Interviewer: The target is an anti-sigma factor antagonist from Acetobacteraceae: MDLAFETLPSGALCIALTGRLDITGASAVELRFTALAAGHKAVVVDMDGVEFMASMGLRLLVMAARAANSKGGRLVLWRPRPVVADVITTSGLDALLPMVTELSEAESRVQA

The starting nanobody, numbered sequentially along its chain, is: EVQLVESGGGLVQAGGSLRLSCVASGIHHRQQKGAWYRQPPGNERDWVATIFWRQYGIADSVKGRFTVSRDNAKNTLYLQMNSLEPEDTATYYCWDITDTIWGQGTLVTVSS

In silico complex, binder last:
């Protein structure tokens, strides 16, 4: 599991995750991901590179979204693959973890 | 090899209460994470409640009447249903986030 990030022209932070978001993958990026998500008001998580997500990966995303929301920020998932999106929706967590397919929509959502 | 078995359904008069259980078998004890759904006769499954680590979610239609909880020592999720209405008549299913599986369902019938 690899993590890259950049600041978008809108000022939003884009965090790109690549690999498997299982126990090992979530642990590998937890500190960096949490610090980046907590440090910014507008966070877009690019999920296109996430092949698979287990419950520990889902926990990482939920905790980051809650942390952002508690500080008046917003976190949005951009282009999660169907297998990942289905788990989030079926688990009833899509209100906490909004998912979009277009970057412009992601940026609009996080600008609140 | 994990299986979910719902129980506690039955016939109850409007205004009554039921407590549904969802027992996960074939596993060692673990942190239970899941959702409750219901399927009214002839309709699709509707999300009811979610428990995921410290995150709770309750559908607006049952907020204030239903409560989700767990007993990790027994590998069990619970749905406490109070002030039942005829519209709550459905087969209730549990969804396990960890293993991404459904239970077989338990029928709840609320008579007027």
């Amino acid at each position: 599991m690899d993590l890259a990030f950049e600041t978008l022209p809108s000022g939003a932070l884009c965090i790109a995750l690549t690999g498997r978001l299982d126990i090992t993958g979530a642990s590998a990026v937890e500190l960096r991901f949490t610090a980046l998500a907590a440090g910014h008001k507008a966070v877009v998580v690019d999920m296109d590179g996430v092949e698979f997500m287990a419950s520990m990966g889902l926990r990482l995303l939920v905790m980051a979204a809650r942390a952002a929301n508690s500080k008046g920020g917003r976190l949005v998932l951009w282009r999660p693959r169907p297998v990942v999106a289905d788990v989030i929706t079926t688990s009833g967590l899509d209100a906490l973890l909004p998912m979009v397919t277009e970057l412009s929509e992601a940026e609009s959502r996080v600008q609140a | 090899e994990v299986q979910l078995v719902e129980s506690g359904g039955g016939l109850v008069q409007a205004g009554g209460s039921l407590r549904l259980s969802c027992v996960a078998s074939g596993i060692h004890h673990r942190q239970q994470k899941g959702a409750w759904y219901r399927q009214p006769p002839g309709n699709e499954r509707d999300w009811v409640a979610t428990i995921f680590w410290r995150q709770y979610g309750i559908a607006d239609s049952v907020k204030g009447r239903f409560t989700v909880s767990r007993d990790n020592a027994k590998n069990t999720l619970y749905l406490q249903m109070n002030s039942l209405e005829p519209e709550d008549t459905a087969t209730y299913y549990c969804w396990d986030i960890t293993d991404t599986i459904w239970g077989q369902g338990t029928l709840v019938t609320v008579s007027s």

Designer: All structures and binding effects here are computed rather than measured, and may be mistaken.

Interviewer: The first mutation is R54D in CDR2, where the arginine grazes the target's R66. Where does it stand relative to the starting design, our baseline?

Designer: Far behind in predicted binding, with no reliable placement on the target. Aspartate seems a natural partner for R66, so the contacts don't explain this.

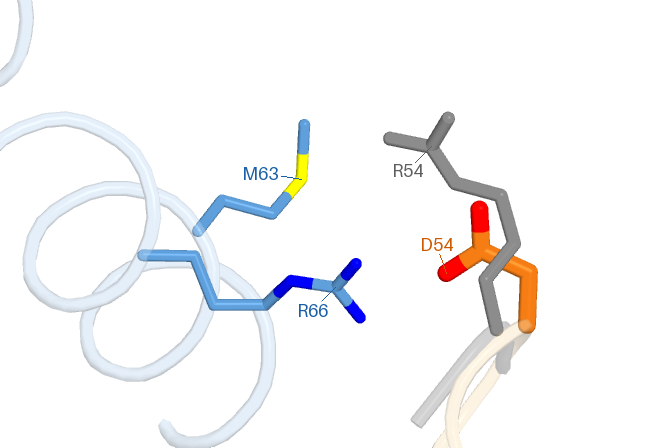
R54D overlaid on the earlier pose near M63 and R66, with the old side chain gray, the new one orange and target residues blue. The close-ups each come from a single predicted structure, whose polar contacts are dashed; the description keeps to bonds found in a majority of the models.

Interviewer: The binder's Q55 hydrogen-bonds to the target's R66 and rests against L96. Is Q55E an improvement?

Designer: No, it's a large predicted step backward, and the binding arrangement becomes uncertain. Glutamate keeps the shape but adds a charge, which may be costly beside a leucine.

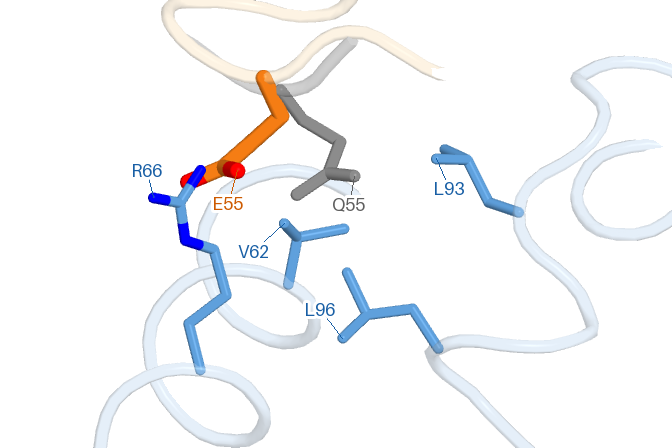
Q55E overlaid on the earlier pose, with target residues V62, R66, L93 and L96.

Interviewer: Would Q55L, replacing that same glutamine, bind better or worse than the baseline?

Designer: Better, by prediction, so it becomes the baseline. Leucine gives up the hydrogen bond and lies against the target's R66. A nonpolar side chain probably suits the arginine's hydrocarbon stem and the greasy surface nearby.

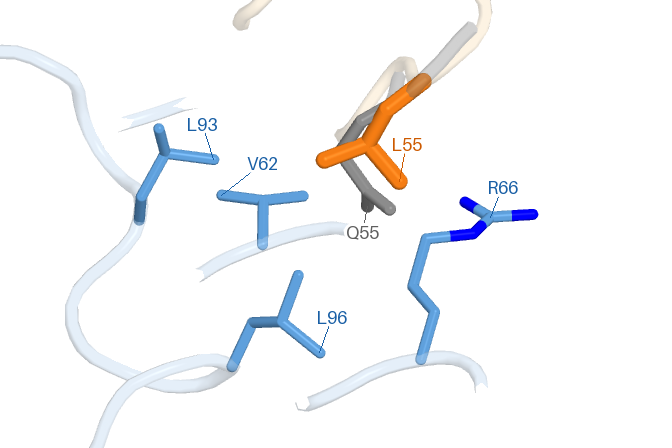
Q55L with target residues V62, R66, L93 and L96.

Interviewer: F52 in CDR2 nestles against the target's L58, R59, V62 and L93. How would F52W change engagement?

Designer: It weakens predicted engagement sharply, leaving no trustworthy pose. Phenylalanine may already fill that mostly hydrophobic space, with little room for a double ring.

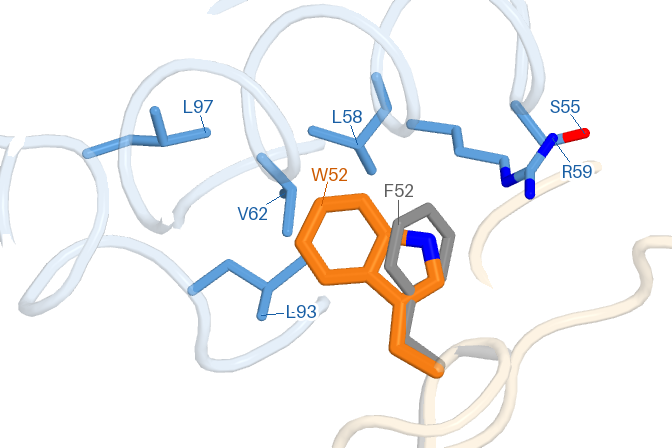
F52W overlaid on the earlier pose, with target residues S55, L58, R59, V62, L93 and L97.

Interviewer: T50, also in CDR2, hydrogen-bonds to the backbone of the target's S91. Where does T50K stand?

Designer: Far behind the baseline, with no convincing complex predicted. Threonine holds its hydroxyl close to the main chain, and a long, charged lysine probably can't reproduce that short-range bond.

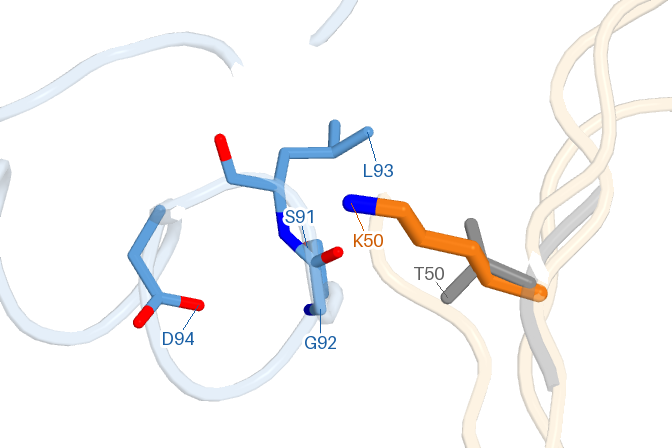
T50K overlaid on the earlier pose, with target residues S91, G92, L93 and D94.

Interviewer: In CDR3, T100 just brushes the target's V87. Is T100G an improvement?

Designer: No, predicted binding falls steeply and the placement is unclear. So light a contact hardly explains that, though glycine's flexibility might unsettle the loop.

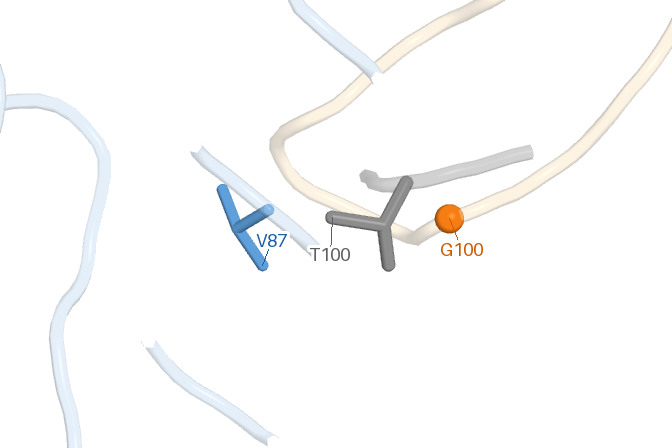
T100G overlaid on the earlier pose, with the target's V87.

Interviewer: The baseline's L55 leans on the target's R66. Would L55D bind better or worse?

Designer: Much worse, according to the prediction, which finds no dependable fit. Both acids have now fared badly here despite the neighboring arginine. That suggests the nonpolar surroundings matter more than the chance to pair charges.

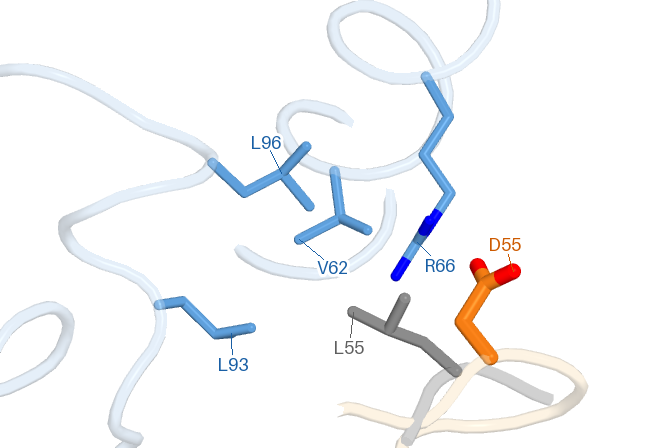
L55D with target residues V62, R66, L93 and L96.

Interviewer: T98 in CDR3 makes only glancing contact with the target's S55. What would T98I do to engagement?

Designer: It is expected to weaken it greatly, and the pose is in doubt. Isoleucine trades a hydroxyl for nonpolar bulk, perhaps unwelcome beside a serine, but the contacts offer little explanation.

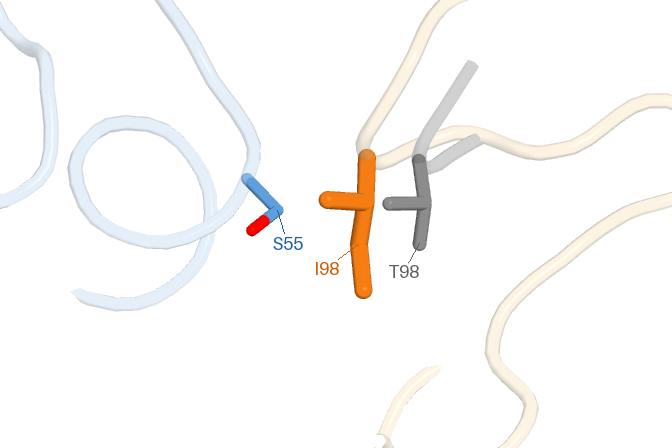
T98I with the target's S55.

Interviewer: Its neighbor I97 sits against the target's S91. Where does I97N rank?

Designer: Far below the baseline in predicted binding, without a credible docking position. Asparagine could in principle hydrogen-bond to serine, but this spot seems to depend on isoleucine's nonpolar packing.

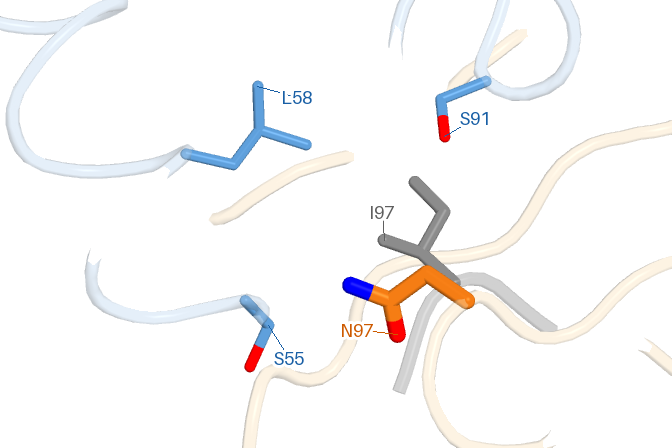
I97N overlaid on the earlier pose, with target residues S55, L58 and S91.

Interviewer: Back to the binder's T100 and its light touch on the target's V87. Does T100I improve things?

Designer: No, it's a major predicted setback, with no clear binding mode. Isoleucine looks like a match for valine, yet it fares poorly, as glycine does. Threonine's modest size or its hydroxyl may support the loop.

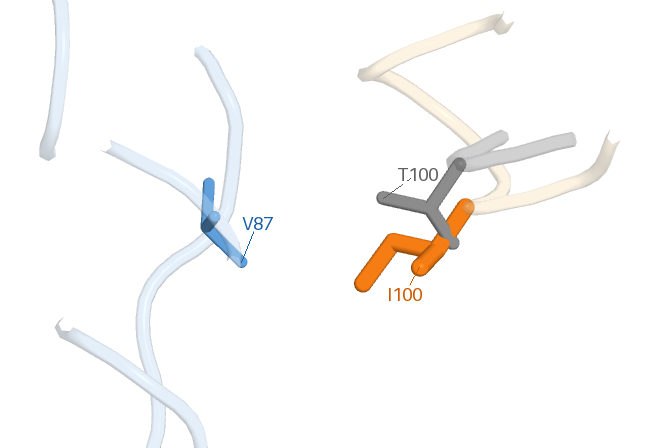
T100I with the target's V87.

Interviewer: T50N changes the binder residue that bonds to the backbone of the target's S91. Better or worse?

Designer: Far worse in the prediction, and the complex is poorly defined. Asparagine can also donate hydrogen bonds, but at a different reach and angle. Together with lysine, it suggests that polarity alone isn't enough here.

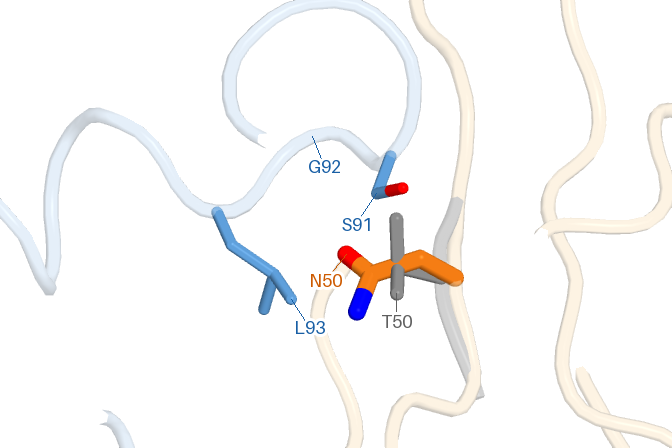
T50N overlaid on the earlier pose, with target residues S91, G92 and L93.

Interviewer: W53 in CDR2 lies against the target's M56 and R59. How would W53G affect engagement?

Designer: Predicted engagement drops heavily, and no reliable pose emerges. Glycine removes a broad ring that probably covers the methionine and the arginine's stem, and it may loosen the loop too.

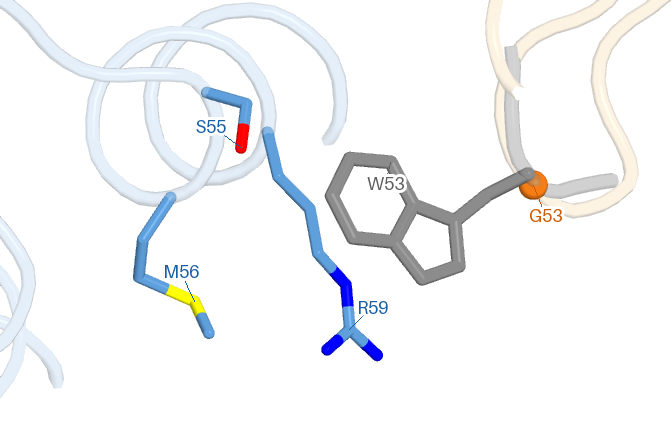
W53G with target residues S55, M56 and R59.

Interviewer: The binder's Y56, in CDR2, has no lasting contact with the target. Where does Y56E stand?

Designer: Ahead in predicted binding, so the baseline now carries Q55L and Y56E. Glutamate makes no consistent contact either, so the gain has no direct explanation. Its negative charge might complement the target's R59 and R66 from a distance.

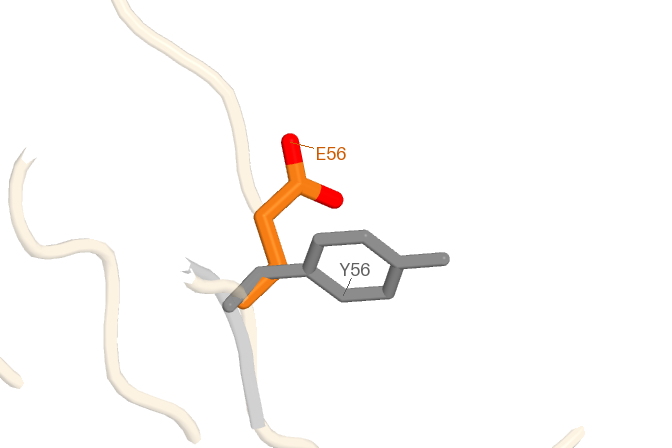
Y56E, with no target residue close enough to be drawn.

Interviewer: On this baseline, is F52W an improvement over the phenylalanine that meets the target's L58, R59, V62 and L93?

Designer: No, it's again a large predicted step backward, with the placement unresolved. The change at binder position 56 doesn't seem to make room for a larger ring.

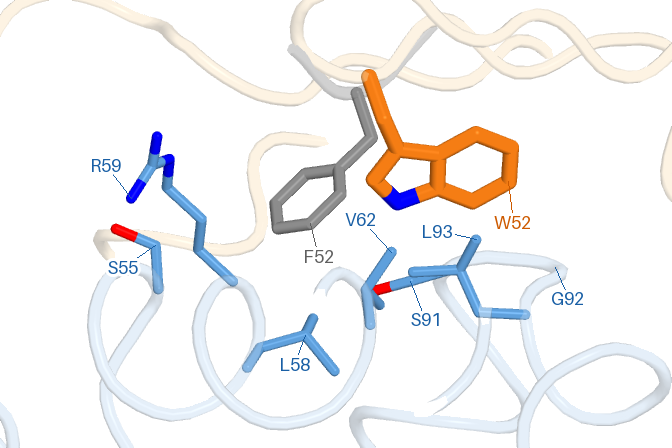
F52W overlaid on the earlier pose, with target residues S55, L58, R59, V62, S91, G92 and L93.

Interviewer: The binder's R54 still only skims the target's R66. Would R54D bind better or worse now?

Designer: Better, the prediction says, and it joins the baseline. D54 forms a salt bridge with R66, replacing like charges with opposite ones. The same mutation fares very badly in the starting design, so its benefit appears to depend on Q55L, Y56E or both, perhaps through how they position the loop.

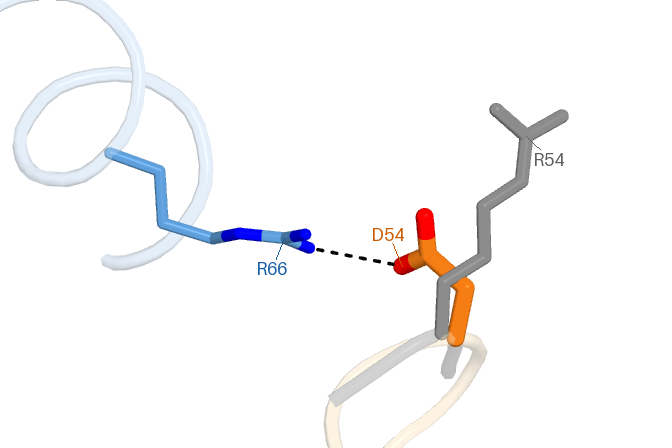
R54D with the target's R66.

Interviewer: With D54 in place, F52 still contacts the target's L58, R59, V62 and L93. How would F52W change engagement here?

Designer: It greatly weakens predicted engagement, again without a settled pose. The same result in three backgrounds points to a local limit on ring size or shape.

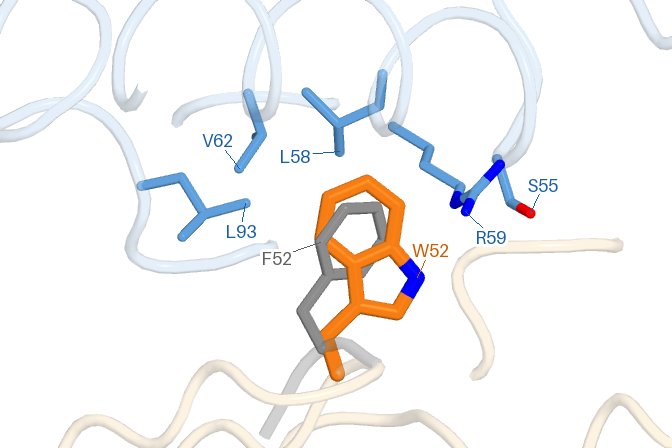
F52W with target residues S55, L58, R59, V62 and L93.

Interviewer: Which design comes out best overall?

Designer: The one carrying R54D, Q55L and Y56E. Its predicted binding is far better than the start's, although confidence in the modelled interface is only moderate. Its sequence is: EVQLVESGGGLVQAGGSLRLSCVASGIHHRQQKGAWYRQPPGNERDWVATIFWDLEGIADSVKGRFTVSRDNAKNTLYLQMNSLEPEDTATYYCWDITDTIWGQGTLVTVSS

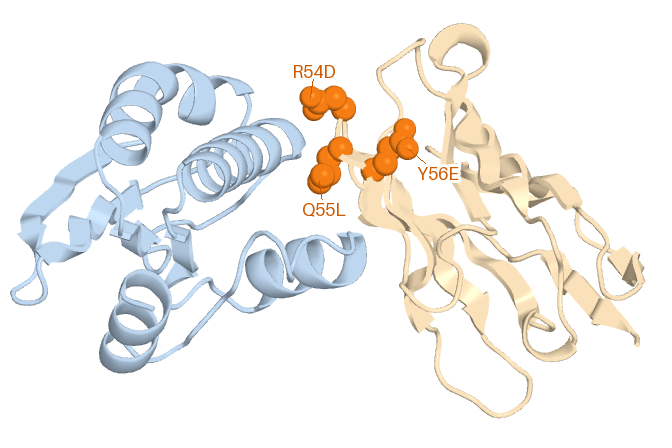
The whole final complex, with the target pale blue, the binder pale orange and the side chains that differ from the start as orange spheres.

Interviewer: So what does this target want from a binder?

Designer: The predictions favor aromatic cover for its helical surface: the binder's F52 against L58, R59, V62 and L93, and W53 against M56 and R59. They also favor a close fit along the target's residues 87 to 92. There the binder's T50 hydrogen-bonds to the S91 backbone, I97 packs against S91, and T100 meets V87.

Other modelled contacts are untested by mutation. The binder's Y37 bonds to the backbone of T89 and T90, and W95 bonds to S91. Both join W102 around the target's T90, while the binder's W47 covers G92 and its K33 meets S55.

Near the target's R66, the predictions favor aspartate at binder position 54, in the company of leucine at 55 and glutamate at 56, though neither of those makes a steady contact in the final model. They argue against acids at 55, a larger ring at 52, losing the ring at 53, asparagine at 97, and the replacements tried for threonines 50, 98 and 100. Negative charge appears to help only at particular positions, and with suitable neighbors.